User: What surface does this nanobody cover on its target, a thioredoxin family protein from Gammaproteobacteria?

Target: MPIIKHLDQQSFTEALFNPEQQGQIAIIYFSASWCQPCKNMQPIFEQLPLYLDSSAINFGIVDIAQSPTLAPMYGIKSVPSIALFNDSRLVAIVAGEVSLQHAITKIRSALPID

Starting nanobody: QVQLVESGGGVVQPGRSLRLSCAASGFTLSNNYVGWYRQAPGKQRELVASIIVSDGSTNYADSVKGRFTISRDNSKNTMYLQMNSLKPEDTAVYYCAKADLFSRSFDFYWGQGTQVTVSS

In silico complex, binder last:
Amino acid sequence: MPIIKHLDQQSFTEALFNPEQQGQIAIIYFSASWCQPCKNMQPIFEQLPLYLDSSAINFGIVDIAQSPTLAPMYGIKSVPSIALFNDSRLVAIVAGEVSLQHAITKIRSALPID
Amino acid sequence: QVQLVESGGGVVQPGRSLRLSCAASGFTLSNNYVGWYRQAPGKQRELVASIIVSDGSTNYADSVKGRFTISRDNSKNTMYLQMNSLKPEDTAVYYCAKADLFSRSFDFYWGQGTQVTVSS
């Protein structure tokens, strides 16, 4: 299993794009170290690769303190948020603390994954 | 009104020290994330040092560990960055920033910045 990467500005951009395949899918968790709901939701996010066909999906975590301009760039205004990218475009956000099943359902409805 | 005002920047030779100050008004430092960021020309703004004021936990970029120290004086509502052993690579505009610990919003508040130039 590919590991979930902690992203900075450059590695975030790289996670969104694969020059060798169309429609690169990236599932990115926006979080802050001081945010207790983020600490609660992180283990749920980290389980997602086990339940999605993850061989072609880039999973990453962005700390908004480390990269304070990324979330505003995409109109993401709160943490925790799971941002769903298809072909470098934000297509949906799963905001707040949600159950693993709820997150999986929202992700499958928004992305072309089985 | 939330304001952050940086001061203490300047031109210095490599190996020297500077101390930056960030005077806060419109809020108290407690219950806040506070950090120093820097931006060199043509580069992205990057975290240098931060503190979660309520518990005192600090974080430093790898490039400044052992050389820079973040600190605060709550009675003056002021945060500091002590920068020792300065290198040309530290040349940047330095910004003070804050976020409310009890808000899930990304509303970072930024100062105007202070220029630090390290050159021989």
């Amino acid at each position: 299993m590919p590991i979930i990467k902690h992203l900075d500005q450059q590695s975030f951009t790289e996670a969104l794009f694969n020059p060798e395949q169309q429609g690169q899918i990236a599932i990115i968790y926006f979080s802050a170290s001081w945010c207790q709901p983020c600490k609660n939701m992180q283990p749920i996010f980290e389980q997602l690769p086990l339940y999605l066909d993850s061989s072609a999906i880039n999973f990453g975590i962005v700390d908004i303190a480390q990269s304070p301009t990324l979330a505003p760039m995409y109109g993401i205004k709160s943490v925790p948020s799971i941002a769903l990218f298809n072909d470098s475009r934000l297509v949906a956000i799963v905001a707040g603390e949600v159950s693993l099943q709820h997150a999986i359902t929202k992700i499958r409805s928004a992305l072309p994954i089985d | 009104q939330v304001q952050l005002v940086e001061s203490g920047g300047g031109v210095v030779q490599p190996g020297r020290s500077l101390r930056l100050s960030c005077a806060a008004s419109g809020f108290t430092l407690s219950n806040n994330y506070v950090g120093w960021y820097r931006q060199a020309p043509g580069k992205q703004r990057e975290l240098v040092a931060s503190i979660i004021v309520s518990d005192g936990s600090t974080n430093y970029a790898d490039s400044v560990k052992g050389r820079f120290t973040i600190s605060r004086d709550n009675s003056k509502n002021t945060m500091y960055l002590q920068m020792n052993s300065l290198k040309p690579e530290d040349t940047a505009v330095y910004y003070c920033a804050k976020a409310d610990l009890f808000s899930r919003s990304f509303d970072f508040y930024w100062g105007q910045g202070t220029q630090v130039t390290v050159s021989s």

Model: It covers mostly loops, around target W34, I64 to P68, and I76 to V79. Every structure and outcome here is computed, with no binding measurement behind it. Numbering runs sequentially along each chain, without an antibody scheme. Each trial makes substitutions in the parent sequence, the best binder so far.

User: Would Y33→R with S105→N leave the nanobody binding any differently?

Model: Y33, in CDR1, rests against target W34 and A65, while S105, in CDR3, grazes target K77. The variant is predicted to bind far more weakly and is dropped. It has no reliable pose. Lost aromatic packing is a plausible cause, though either substitution could contribute.

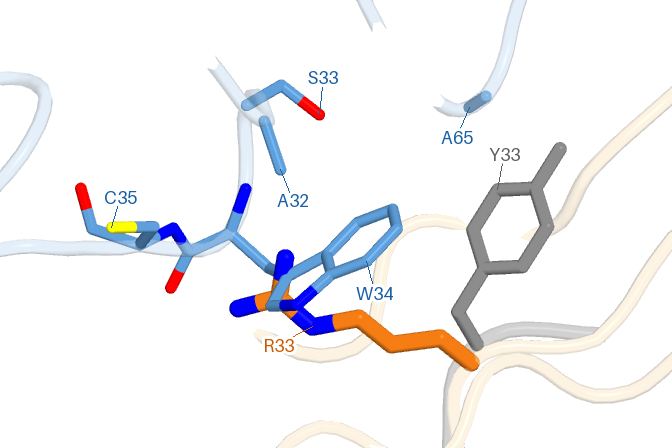
Y33→R overlaid on the parent's pose, with the old side chain gray, the new one orange, and target residues, including W34 and A65, blue. The close-ups each come from a single predicted structure, whose polar contacts are dashed; the text follows the consensus of the predictions, so the two can differ.

User: Is binding impaired by R104→S with S105→D?

Model: In CDR3, R104 forms a backbone-to-backbone hydrogen bond with target V79, and S105 brushes target K77. Predicted binding is enhanced, making this the parent sequence. S104 keeps the bond and D105 skims target K77 and S78, although binder Q44 loses its hydrogen bond to target Q9. Less bulk or less positive charge near the target's lysine may help.

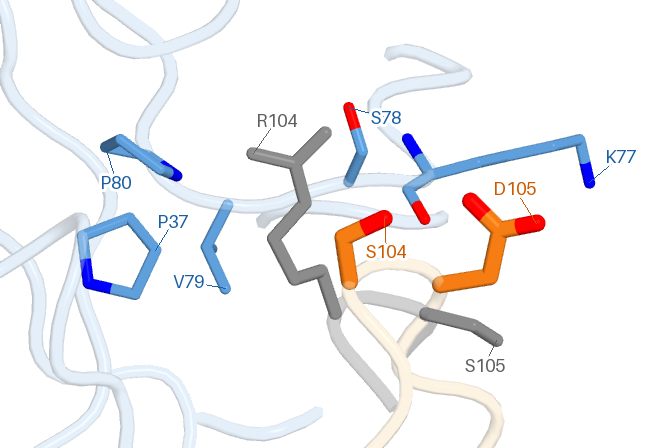
R104→S and S105→D beside target K77, S78 and V79.

User: Would A99→V with F108→I likely compromise the binder's hold?

Model: Both lie in CDR3, where A99 touches target W34 and F108 covers target I64 and P68. The predicted hold is severely compromised, so the parent sequence stays. No dependable pose emerges. Isoleucine may be a poor stand-in for the flat ring, but its effect is not isolated.

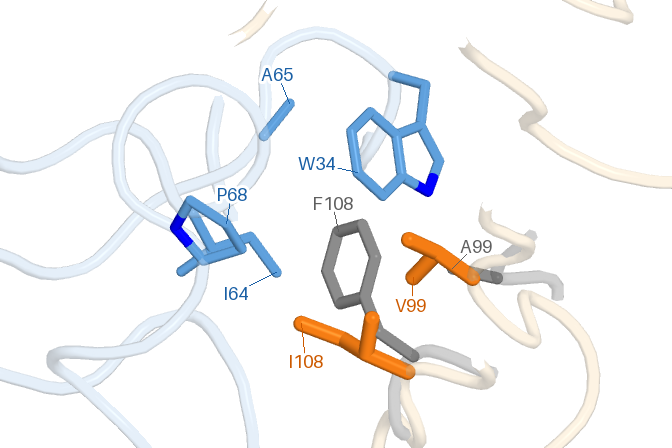
A99→V and F108→I with target W34, I64, A65 and P68.

User: Tell me whether the Y33→L, F108→I variant gains or loses affinity.

Model: Y33 lies against target W34 and A65, and F108 against target I64 and P68. The variant loses a great deal of predicted affinity and is set aside. Its placement is uncertain, but both replacements are hydrophobic, suggesting that greasiness alone cannot replace this pair of rings.

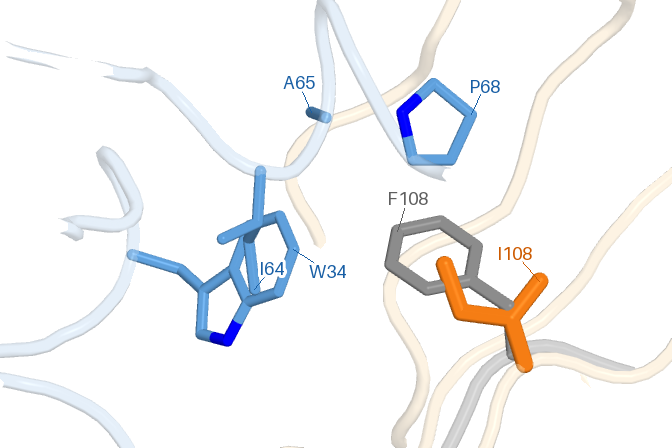
F108→I overlaid on the parent's pose near target I64 and P68.

User: Would Y33→F with F108→R bind any differently from the parent sequence?

Model: This removes the hydroxyl from the ring on target W34 and A65, and replaces the ring on target I64 and P68 with a charge. Modelled binding is far weaker, so neither is kept. There is no trustworthy pose, though arginine would plausibly be costly to bury on that nonpolar patch.

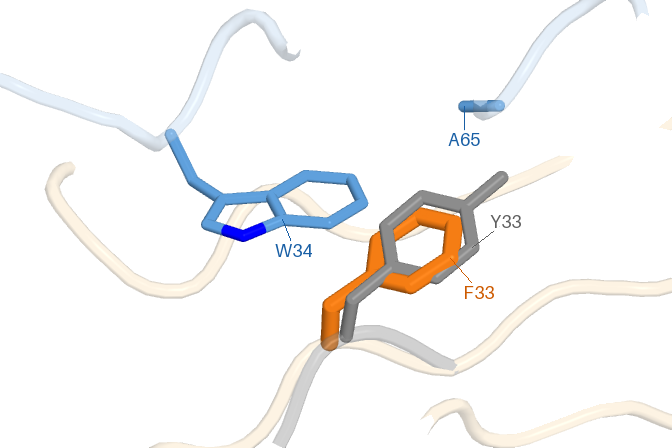
Y33→F overlaid on the parent's pose beside target W34 and A65.

User: Is binding impaired by V34→I with F102→S?

Model: Neither binder V34, in CDR1, nor F102, in CDR3, touches the target consistently. Predicted binding is preserved, and the parent sequence stands. The new residues make no steady contact either, which probably explains the tolerance.

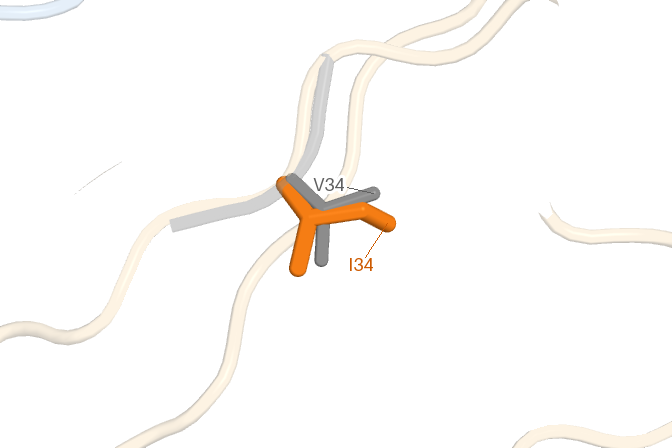
V34→I, with no target residue close enough to draw.

User: Would N32→T with S104→R likely compromise the hold?

Model: N32, in CDR1, has no lasting contact, while S104 bonds to the backbone of target V79. The hold is expected to loosen, so both are discarded. R104 only grazes target K77, S78 and V79, and the backbone bond disappears, as does another between binder F106 and target K77. Arginine makes the V79 bond in the starting design, so it may strain this pairing without forbidding it; T32 could also contribute.

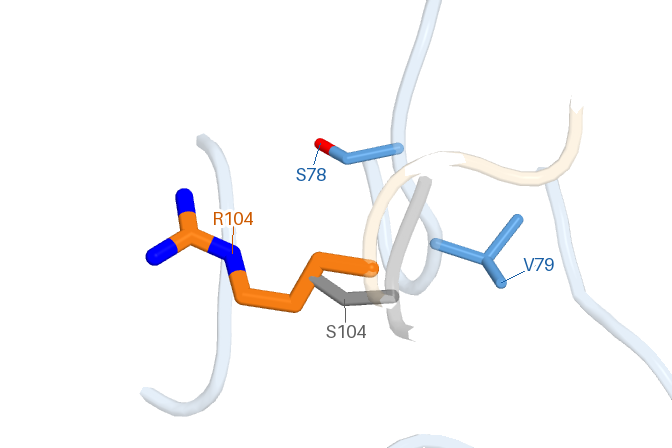
S104→R beside target S78 and V79.

User: Tell me whether I52→Q gains or loses affinity.

Model: I52, in CDR2, leans on target W34. The variant loses predicted affinity, and isoleucine stays. Q52 instead hydrogen-bonds to target S33, while framework Y37 gains packing against target A65. The new polar bond apparently fails to repay the lost hydrophobic contact with tryptophan.

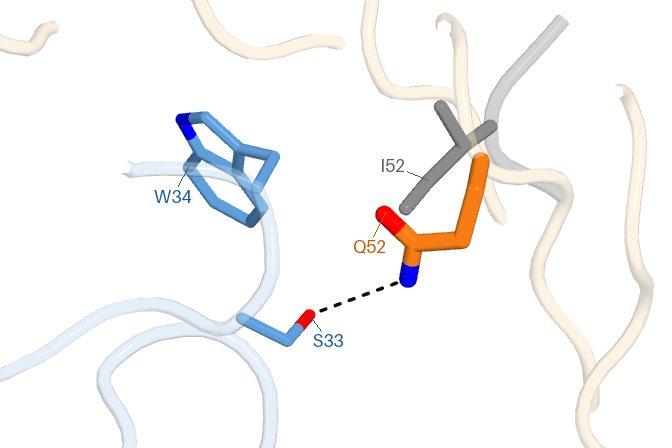
I52→Q beside target S33 and W34.

User: Would I52→K with F108→Y change how the nanobody binds?

Model: I52 meets target W34, and F108 meets target I64 and P68. Computed binding is far weaker, and the pair is rejected. The binder cannot be placed with confidence. Both substitutions bring polar groups to nonpolar contacts, so either may be responsible.

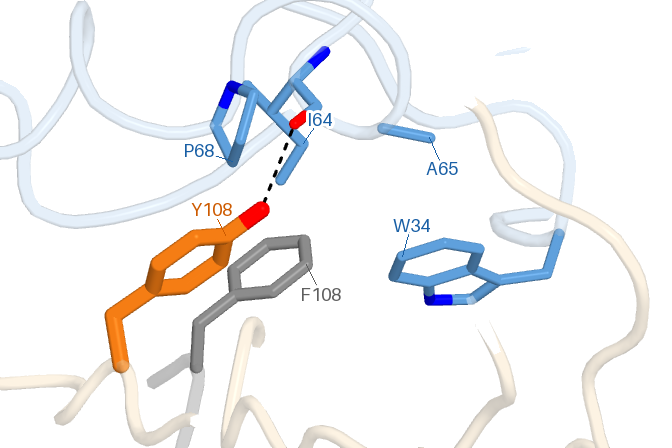
F108→Y with target W34, I64, A65 and P68.

User: Is binding impaired by A99→I?

Model: A99 offers target W34 just a methyl side chain. Binding is predicted to be enhanced, and I99 enters the parent sequence. It reaches both target W34 and A65, while binder L101 gains contact with target C35, and binder F106 with target I76. The larger hydrophobe probably fills spare room. That hints that F108→I is the costlier partner in the trial with A99→V.

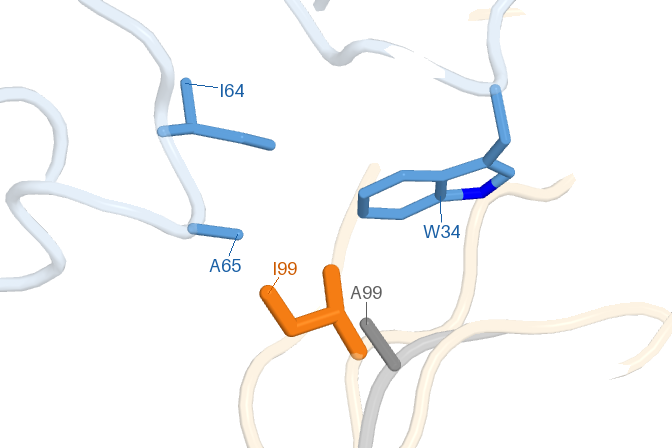
A99→I among target W34, I64 and A65.

User: Would N32→D, V34→I, F102→V and S103→G together compromise the hold?

Model: None of these CDR1 and CDR3 residues has a steady target contact in the parent sequence. The modelled hold tightens, and all four carry forward. Only D32 settles against the target, at W34. It is a natural candidate for the gain, but the others could alter loop shape, so none earns sole credit.

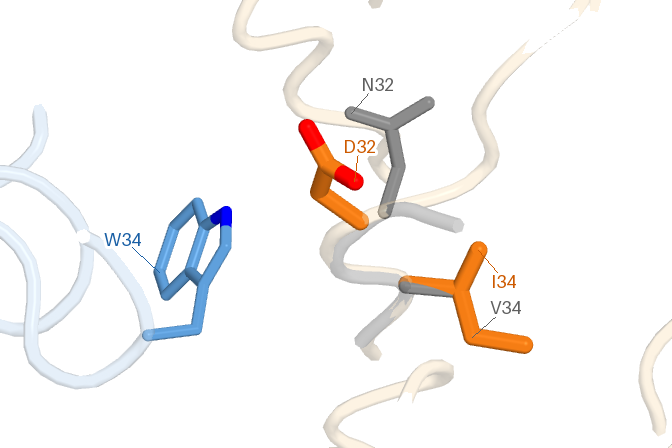
N32→D and V34→I with target W34.

User: Tell me whether S30→D with D107→Y gains or loses affinity.

Model: S30, in CDR1, and D107, in CDR3, both lack stable target contacts. The variant gains predicted affinity and becomes the parent sequence. Neither new residue engages the target steadily, yet target W34 gains a hydrogen bond from binder D32 and packing from binder L101. The effect may be indirect, through loop positioning.

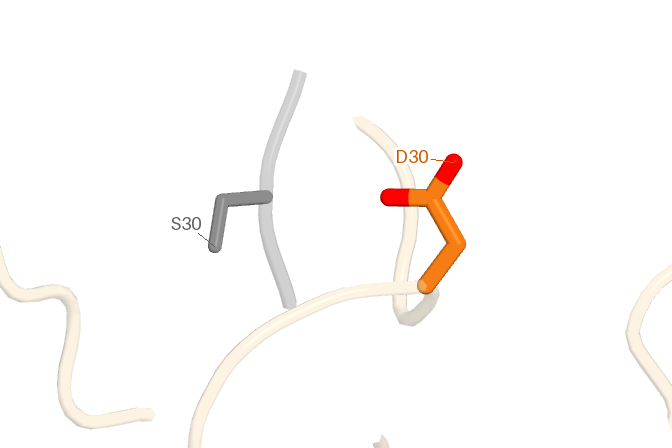
S30→D, with the old binder overlaid on the new pose and no target residue near enough to draw.

User: Would D105→S leave binding any different?

Model: D105 lightly brushes target K77 and S78. Predicted binding is essentially no different, so D105 remains. Serine makes the same glancing contacts. The negative charge seems dispensable here, pointing to R104→S as the likelier source of that earlier pair's gain.

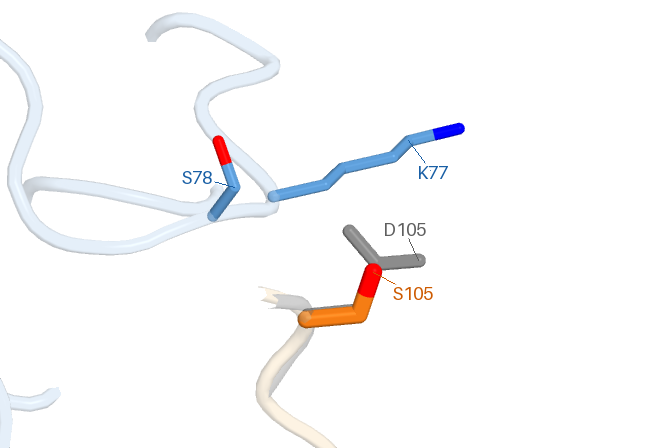
D105→S beside target K77 and S78.

User: Is binding impaired by Y33→N with F108→S?

Model: Y33 still sits on target W34 and A65, and F108 on target I64 and P68. Modelled binding is impaired, so both rings stay. N33 keeps only the W34 contact, and S108 has no steady partner, though binder I99 now reaches target I64. Small polar residues probably leave too much hydrophobic surface uncovered.

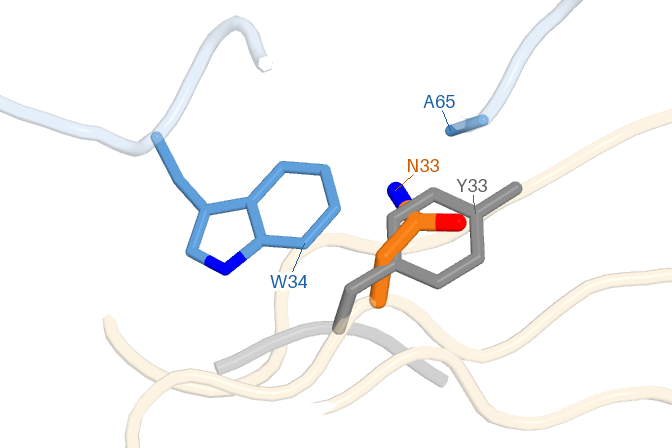
Y33→N beside target W34 and A65.

User: Would S104→G with F106→L likely compromise the hold?

Model: S104 pairs with the backbone of target V79. F106, also in CDR3, nestles among target I64, A71 and I76 to V79, with a backbone bond to K77. The predicted hold stays about the same, and the parent sequence is retained. Both backbone bonds survive, needing no particular side chain. L106 loses target A71 and I76, but binder I99 and L101 pick up target I64 and V79 respectively, perhaps compensating.

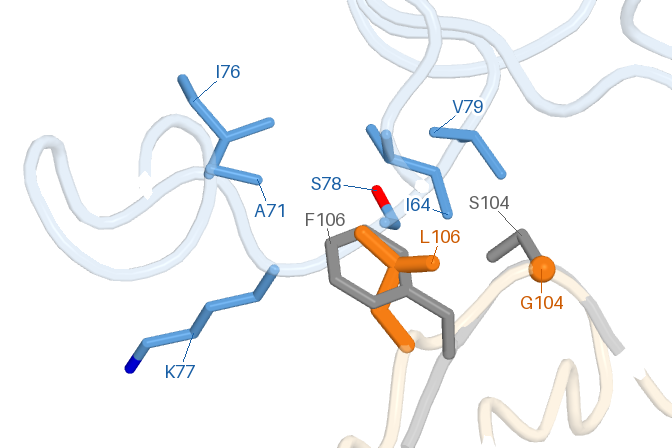
S104→G and F106→L with target I64, A71 and I76 to V79.

User: Tell me whether Y33→V with D105→E gains or loses affinity.

Model: Y33 spans target W34 and A65, while D105 skims target K77 and S78. The variant loses computed affinity and is not kept. E105 stays peripheral, but V33 misses target A65, and binder D32 loses its hydrogen bond to target W34. The shorter side chain at binder position 33 is the likelier cause.

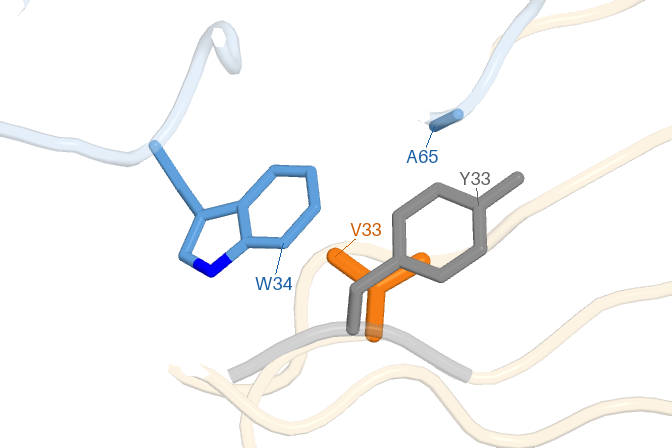
Y33→V beside target W34 and A65.

User: Which design is best overall?

Model: It combines S30→D, N32→D, V34→I, A99→I, F102→V, S103→G, R104→S, S105→D and D107→Y. It is predicted to bind far better than the start, with a confidently modelled interface.

Final nanobody: QVQLVESGGGVVQPGRSLRLSCAASGFTLDNDYIGWYRQAPGKQRELVASIIVSDGSTNYADSVKGRFTISRDNSKNTMYLQMNSLKPEDTAVYYCAKIDLVGSDFYFYWGQGTQVTVSS

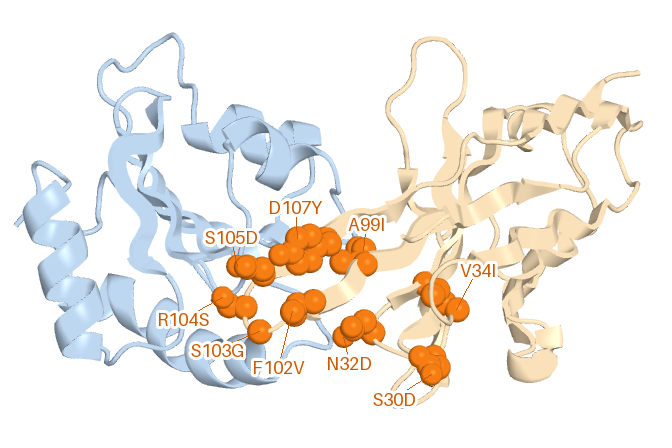
The final complex, with the target pale blue, the binder pale orange, and side chains that differ from the start as orange spheres.

User: What does this target want from a binder?

Model: The predictions favor surrounding target W34 with the binder's Y33 ring and aliphatic I52, I99 and L101, with D32 adding a hydrogen bond. Isoleucine at 52 and 99 has the cleanest support, from single substitutions.

Over target I64 and P68, they favor phenylalanine at binder 108, with the untested framework residues Y37 and W110 also lining P68. Along target K77 to V79, they favor backbone pairing, with a small residue at binder 104 and a sizeable hydrophobe, phenylalanine or leucine, at 106. Binder 105 accepts serine or aspartate.

They argue against polar residues at binder 52, probably against arginine at 104, and against replacing Y33 or F108, although those two rings are only ever changed alongside another residue.